# Interface mutations in a nanobody designed against a STAS domain-containing protein

The starting design is a 118-residue nanobody (VHH) modelled on a surface of helices and loops of its target, a STAS domain-containing protein from unclassified Armatimonadota. All structures and binding effects are computational predictions, not experimental measurements.

Target sequence: MSRQGDSCFEIRLRNAEGIPIVQVVGNMTRAALKTVRLILERLASAGHYHVVLNIERVHNINWKLLTGLAGAVRSIRQHYGVVDLVPSRENVQELLQADRIGRLFRISLSERHAISRIKKLPRPPDKVSDTSARLK

Starting design: QVQLVESGGGLVQAGGSLRLSCAASGSTFSNYLMGWYRQAPGKQRDFLAVISSEGSTYYADSVKGRFTISRDNAKNTAYLQMNSLKVEDTAVYYCAAFANGSVTRNYWGQGTQVTVSS

Predicted structure:
Amino acid sequence: MSRQGDSCFEIRLRNAEGIPIVQVVGNMTRAALKTVRLILERLASAGHYHVVLNIERVHNINWKLLTGLAGAVRSIRQHYGVVDLVPSRENVQELLQADRIGRLFRISLSERHAISRIKKLPRPPDKVSDTSARLK
Amino acid sequence: QVQLVESGGGLVQAGGSLRLSCAASGSTFSNYLMGWYRQAPGKQRDFLAVISSEGSTYYADSVKGRFTISRDNAKNTAYLQMNSLKVEDTAVYYCAAFANGSVTRNYWGQGTQVTVSS
């Protein structure tokens, strides 16, 4: 059980209206990145191809570290999915200017808007019995 | 390729209003986040506002409440409405189109001059 460096981040898994939310709080360290990558891979393996990555509460983001998610994100996109990135207020300008981030992620300026956009996407027709039309 | 052309700059009195337009050429305008920046002589380029393809916005604190970014995807145009203008708003204003998901690179306009006189 290692605590070295992990006091710099927390990862919260949430579900909002049927949509998985991976939230990072604190610093986006290599350890946090590895954990996020594993979570995205598990979600994709379970058939969840529309995911929100919320980094609104991440401090001093190193956008180059986010490219370490490329494999997991590309796998989701190959299934016509999206990883919708919600940046912190202090980092939004820097992230927008990093071309690789915009190519890898869809960027939403709020979590609510990311959820709304994902709810409008078509779903695979034969897998999930989804009753979202009944306003769950 | 995307080309961005700003218009609507000029001379305006302090307290006045001005609306900038950013016309984009290209069929993929609706895929970009659109932003406005400015640069005064001898200063770094400052972020002002950004709007997502679906209309969510974010503003720099220095212009929040005075400036409004908007877009019309049918006209491939982004706008910056600037109210309550101050002499300190004098700068060259640039629009930008930022890569988002399926699009591959960022684009910048050539800029339009805004001069606010007292």
């Amino acid at each position: 059980m290692s605590r070295q460096g992990d006091s710099c981040f927390e990862i919260r898994l949430r579900n909002a209206e049927g949509i998985p939310i991976v939230q990072v709080v604190g610093n986006m360290t290599r350890a946090a990145l590895k954990t996020v990558r594993l979570i995205l891979e598990r979600l994709a393996s379970a058939g969840h191809y529309h995911v929100v990555l919320n980094i609104e509460r991440v401090h001093n983001i190193n956008w180059k570290l986010l490219t370490g998610l490329a494999g997991a994100v590309r796998s989701i996109r190959q299934h016509y999915g999206v990883v919708d990135l919600v940046p912190s207020r202090e980092n939004v300008q820097e992230l927008l200017q990093a071309d690789r981030i915009g190519r890898l992620f869809r960027i939403s300026l709020s979590e609510r808007h990311a959820i709304s956009r994902i709810k409008k996407l078509p779903r695979p027709p034969d897998k999930v019995s989804d009753t979202s039309a009944r306003l769950k | 390729q995307v080309q961005l052309v700003e218009s609507g700059g000029g001379l305006v009195q302090a307290g006045g209003s001005l609306r900038l337009s950013c016309a984009a050429s290209g069929s993929t305008f609706s895929n970009y986040l659109m932003g406005w920046y400015r640069q005064a002589p001898g200063k770094q380029r400052d972020f002002l506002a950004v709007i997502s393809s679906e209309g969510s916005t974010y503003y720099a604190d220095s212009v929040k409440g005075r400036f409004t970014i908007s877009r019309d995807n049918a006209k491939n145009t982004a706008y910056l409405q600037m109210n309550s203008l101050k002499v300190e708003d004098t700068a060259v204003y640039y629009c930008a189109a930022f890569a988002n998901g399926s699009v591959t690179r960022n684009y910048w306009g050539q800029g339009t001059q805004v001069t606010v006189s007292s």

Numbering is sequential along each chain and follows no antibody scheme. Binder Leu33 (CDR1) and Val50 (CDR2) cover target Leu96 and Leu109, while framework Tyr37 and Phe47 meet target Gln93. Binder Glu54 and Asp61 form salt bridges with target Arg117 and Arg89, respectively, and CDR3 hydrogen-bonds to the target backbone.

Each candidate is built on and compared with the reference, the best design so far.

## Tyr58 to Leu

Tyr58 to Leu appears to improve predicted binding greatly, and this candidate becomes the reference. Both side chains at this CDR2 position rest against target Arg89 and Val92. Binder Ser52 gains contact with target Leu109, while binder Glu54 stops packing against target Arg117. Because position 58 keeps its partners, leucine probably fits the valine and the arginine's hydrocarbon stem better than the larger ring does.

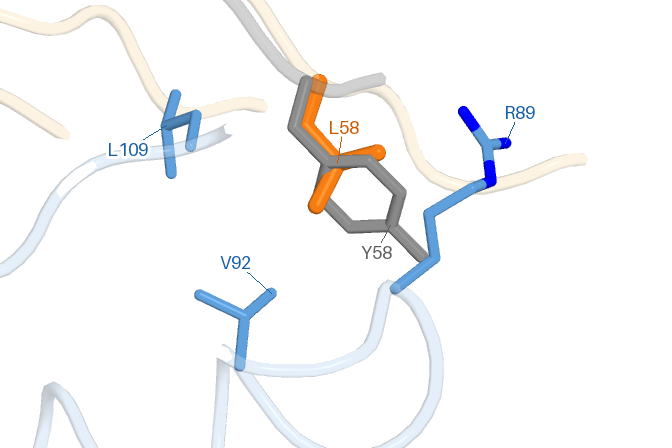
Tyr58 to Leu, with the old side chain in gray, the new one in orange, and target Arg89, Val92 and Leu109 in blue. Dashes in these pictures mark polar contacts in a single prediction; the text counts only contacts that most of the models share.

## Ser56 to Leu

With Ser56 to Leu, the binder is predicted to hold the target less firmly, so serine stays. This CDR2 serine touches target Leu109 and His113 and hydrogen-bonds to the histidine. Leucine keeps both neighbours and reaches target Ser110, but cannot form that bond. Its bulk may suit this partly polar site poorly.

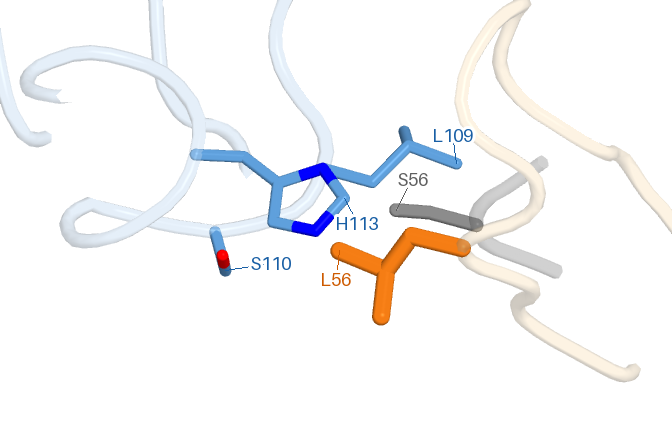
Ser56 to Leu, with target Leu109, Ser110 and His113.

## Asn106 to Phe

The predicted outcome of Asn106 to Phe is a large loss of affinity, and the reference stands. In CDR3, the asparagine hydrogen-bonds to the backbone of target Leu96 and lies against target Asp99. Phenylalanine cannot be placed reliably, so its contacts are unknown. A large ring with no hydrogen-bonding group is plausibly a poor match for these polar partners.

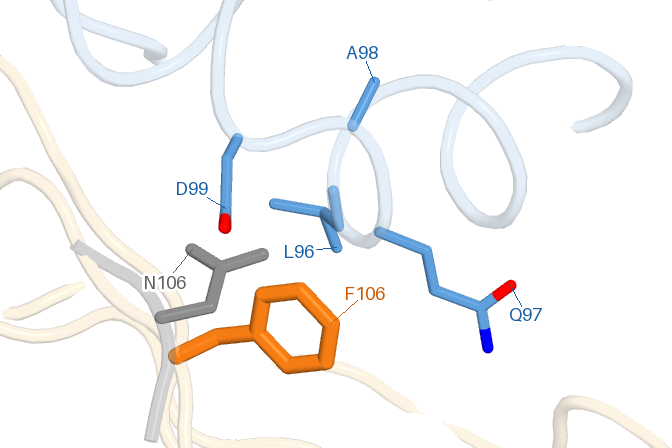
Asn106 to Phe, with target Leu96, Gln97, Ala98 and Asp99.

## Asn100 to Gly

The affinity of the Asn100 to Gly candidate is estimated to be far below that of the reference, which is retained. This CDR3 asparagine lies along target Arg106 and Ile107, hydrogen-bonding to both. Glycine only grazes target Arg106 and Arg117, and binder Ala99 and Asn106 lose their packing against target Gly102 and Asp99, respectively. Removing the side chain may loosen the wider loop.

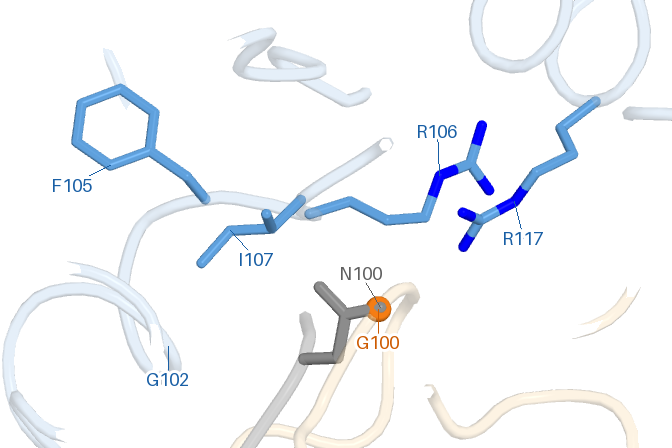
Asn100 to Gly, with target Arg106, Ile107, Arg117 and nearby residues.

## Leu58 to Val

Leu58 to Val appears to impair predicted binding severely and is discarded. Valine still meets target Arg89 and Val92 and adds target Leu109, so the contacts alone do not explain the loss. Its shorter, β-branched side chain may fill the site less well.

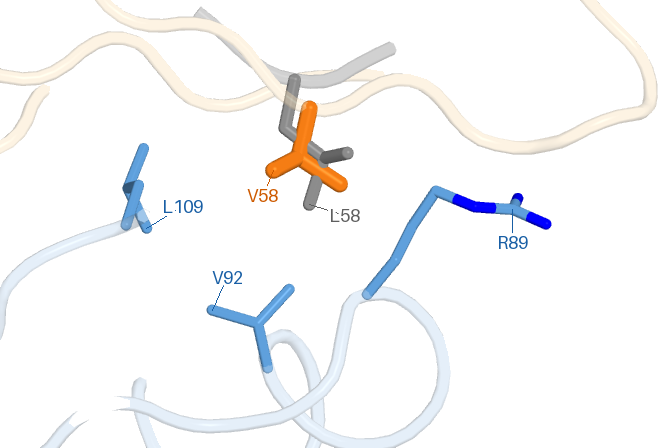
Leu58 to Val, with target Arg89, Val92 and Leu109.

## Leu58 to Phe, Phe98 to Leu and Thr104 to Ser

With Leu58 to Phe, Phe98 to Leu and Thr104 to Ser, the binder is expected to hold the target far less firmly, and none is kept. Position 58 retains target Arg89 and Val92. In CDR3, position 98 retains target Leu96, but Ser104 scarcely reaches target Arg103, against which threonine rests. Binder Leu33 and Ser52 also lose contact with target Leu109. Poorer packing is a likely cause, although no single mutation can be blamed.

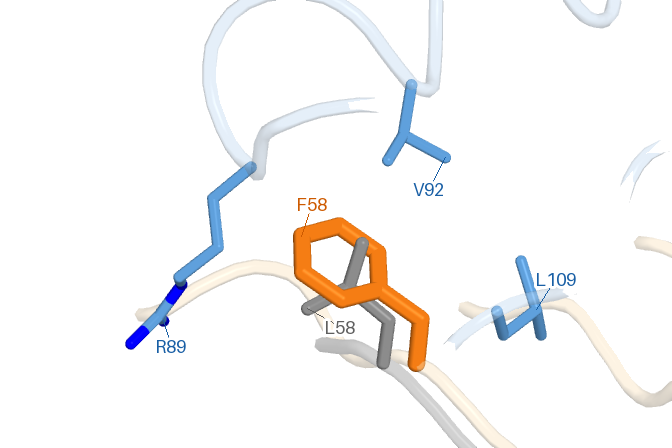
Leu58 to Phe, with target Arg89, Val92 and Leu109.

## Gly101 to Ser

For Gly101 to Ser, the prediction is a loss of affinity, so glycine stays. Both residues make backbone-to-backbone hydrogen bonds from CDR3 to target Gly102 and Phe105. Serine adds contact with target Arg106, but binder Thr104 no longer packs against target Arg103. Even a small side chain may disturb a loop shape that glycine adopts easily.

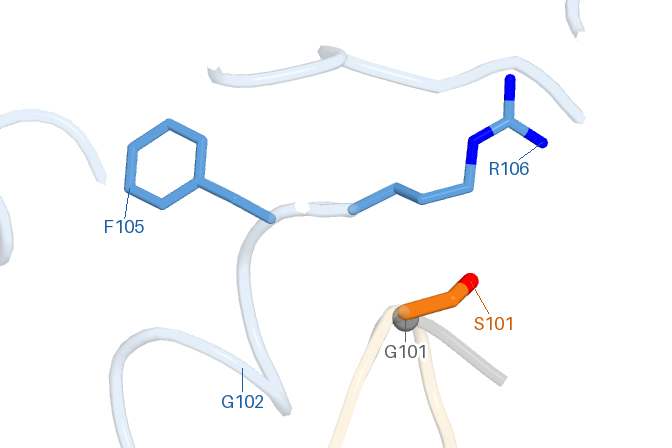
Gly101 to Ser, with target Gly102, Phe105 and Arg106.

## Asn100 to Glu

The Asn100 to Glu candidate has a much lower estimated affinity than the reference and is dropped. Glutamate preserves the hydrogen bond to the backbone of target Ile107 and adds a salt bridge with target Arg117. However, packing against Ile107 and the binder's backbone hydrogen bond to target Arg106 disappear. The new charge pair apparently fails to compensate for a poorer fit.

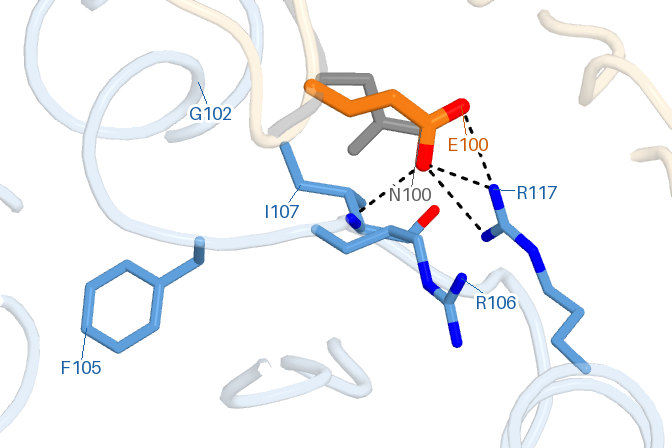
Asn100 to Glu, with target Arg106, Ile107, Arg117 and nearby residues.

## Ser52 to Arg

Ser52 to Arg appears to weaken computed binding sharply, leaving the reference unchanged. The CDR2 serine sits against target Leu109, whereas the placement of arginine is uncertain. A long, charged side chain may be hard to accommodate beside this hydrophobic residue.

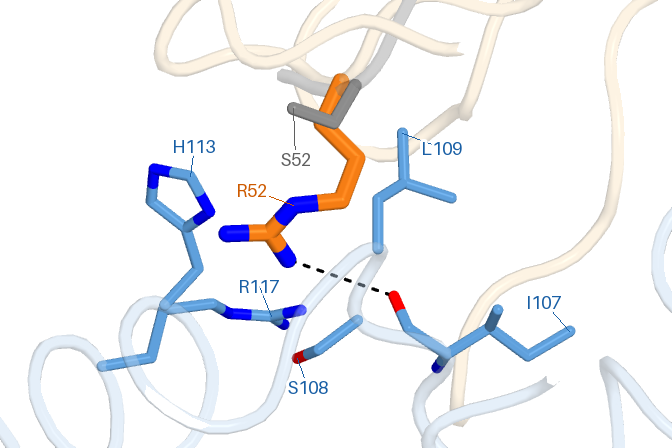
Ser52 to Arg, with target Ile107, Ser108, Leu109, His113 and Arg117.

## Ser56 to Pro

With Ser56 to Pro, the binder is predicted to hold the target more firmly, and Pro56 joins Leu58 in the reference. Proline stays against target His113 but gives up serine's hydrogen bond to it and the contact with target Leu109. Binder Glu54 now hydrogen-bonds to the histidine instead. The compact ring may restrain CDR2 in a favorable shape.

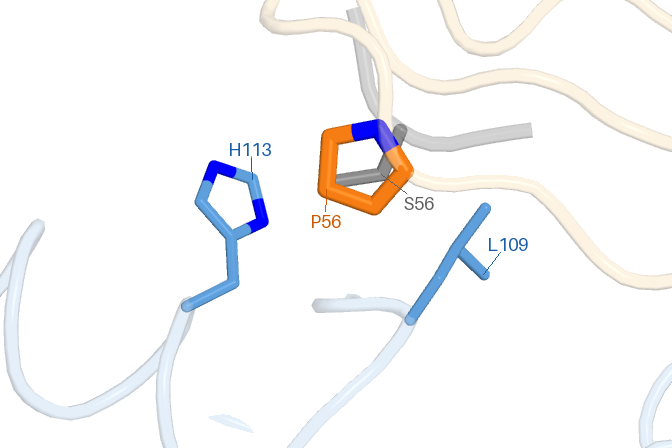
Ser56 to Pro, with target Leu109 and His113.

## Pro56 to Ile

The predicted outcome of Pro56 to Ile is reduced affinity, so proline remains. Isoleucine keeps the contact with target His113 and adds target Leu109. As with leucine here, reaching more of the target brings no benefit, suggesting that compactness or loop shape matters more.

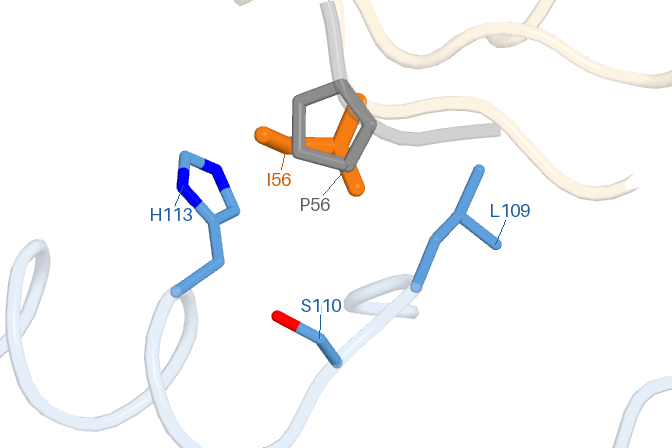
Pro56 to Ile, with target Leu109, Ser110 and His113.

## Leu58 to Glu

The affinity of the Leu58 to Glu candidate is estimated to fall far below that of the reference, and leucine is kept. In the current reference, leucine contacts target Arg89, Val92 and Leu109. Glutamate forms a salt bridge with the arginine but loses both hydrophobic partners, and binder Ser52 also parts from target Leu109. Nonpolar packing seems more valuable here than charge pairing.

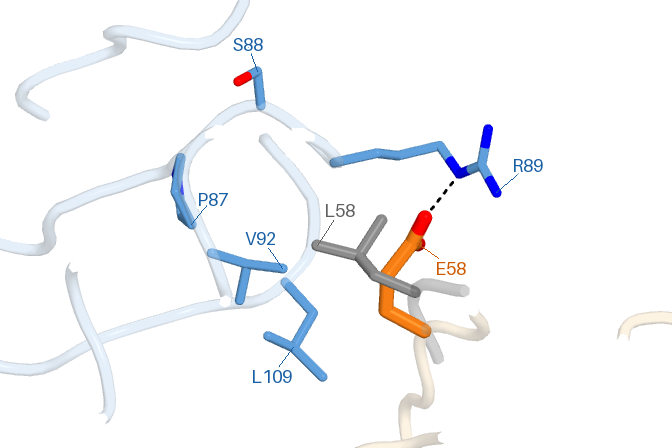
Leu58 to Glu, with target Pro87, Ser88, Arg89, Val92 and Leu109.

## Leu58 to Glu, Phe98 to Leu and Asn100 to Gln

Together, Leu58 to Glu, Phe98 to Leu and Asn100 to Gln appear to impair modelled binding greatly and are discarded. The original residues engage the regions around target Val92, Leu96 and Ile107, respectively, but no replacement has a dependable position. Glu58 may contribute, given its effect alone, while the other two effects cannot be separated.

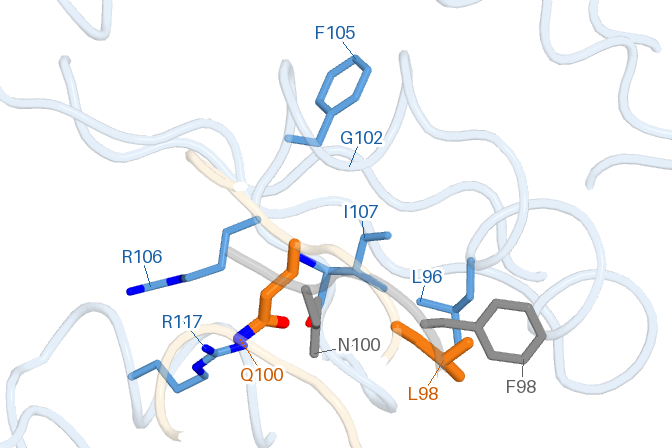
Asn100 to Gln and Phe98 to Leu, with target Leu96, Arg106, Ile107 and nearby residues.

## Ser52 to Gly

With Ser52 to Gly, the binder is expected to hold the target about as firmly, and the reference keeps serine. Glycine only brushes serine's partner, target Leu109, which binder Pro56 now contacts. Binder Glu54 shifts its salt bridge from target Arg117 to Lys120, while binder Val50 and Leu58 lose target Leu96 and Arg89, respectively. These changes may roughly cancel.

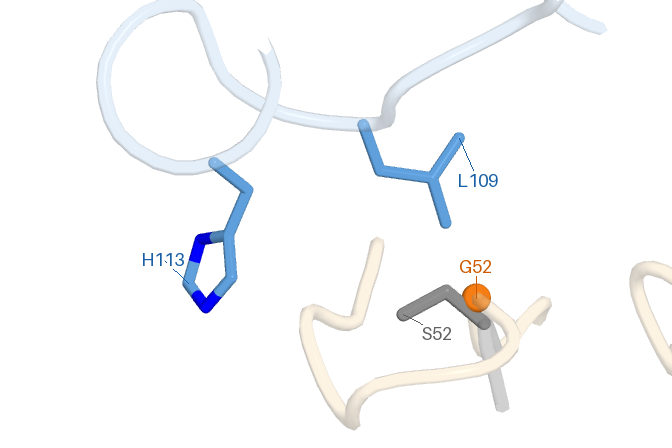
Ser52 to Gly, with target Leu109 and His113.

## Thr104 to Pro

For Thr104 to Pro, the prediction is lower affinity, so threonine stays. The backbone hydrogen bond to target Arg103 survives, but packing against that arginine is lost. This loss, or proline's constraint on CDR3, may account for the result.

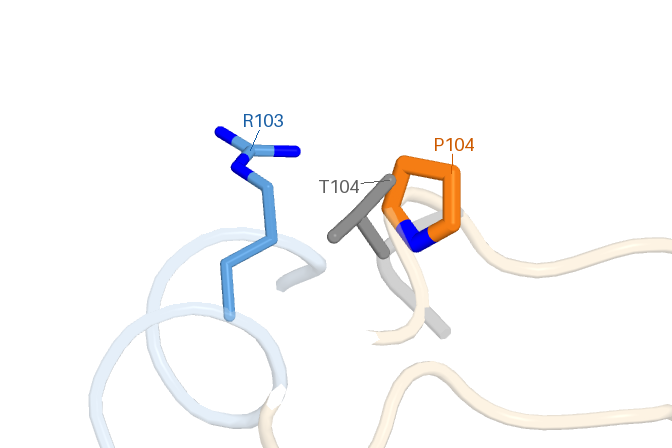
Thr104 to Pro, with target Arg103.

## Ser53 to Lys, Asn100 to Ser and Asn106 to Ser

The candidate combining Ser53 to Lys, Asn100 to Ser and Asn106 to Ser has a higher estimated affinity than the reference and replaces it. In CDR2, Ser53 only skims target Arg117, and lysine makes no persistent contact. Binder Ser100 keeps the hydrogen bond to the backbone of target Ile107 without asparagine's packing. Binder Ser106 trades a bond to the backbone of target Leu96 for side-chain and backbone hydrogen bonds to target Asp99. Small polar residues may suit both CDR3 sites, but no mutation can be credited individually.

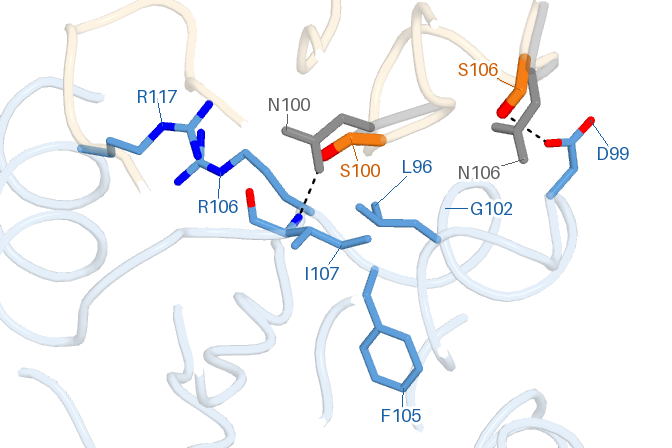
Asn100 to Ser and Asn106 to Ser, with target Leu96, Asp99, Ile107 and nearby residues.

## The final design and the target's preferences

The best design overall carries Ser53 to Lys, Ser56 to Pro, Tyr58 to Leu, Asn100 to Ser and Asn106 to Ser. Its interface is modelled with confidence, and its predicted binding is far better than that of the starting design.

Final design: QVQLVESGGGLVQAGGSLRLSCAASGSTFSNYLMGWYRQAPGKQRDFLAVISKEGPTLYADSVKGRFTISRDNAKNTAYLQMNSLKVEDTAVYYCAAFASGSVTRSYWGQGTQVTVSS

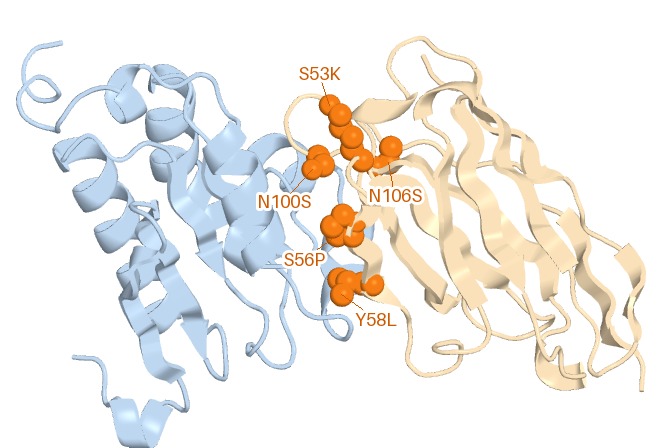
The final complex, with the target in pale blue, the binder in pale orange and the mutated side chains as orange spheres.

The predictions favor a hydrophobic centre in which binder Leu33, Phe47, Val50, Leu58 and Phe98 cover target Val92, Leu96 and Leu109. Of these positions, only 58 is varied alone, and leucine there far outperforms tyrosine, valine and glutamate. Elsewhere in CDR2, they favor a small residue at 52 and proline at 56, against target His113.

In CDR3, they favor Gly101 against the target backbone, Thr104 against target Arg103, and short hydrogen-bonding side chains at 100 and 106, facing target Ile107 and Asp99. They argue against bulky replacements at 52, 56 and 106, against removing the side chain at 100, and against trading close packing for a salt bridge at 58 or 100.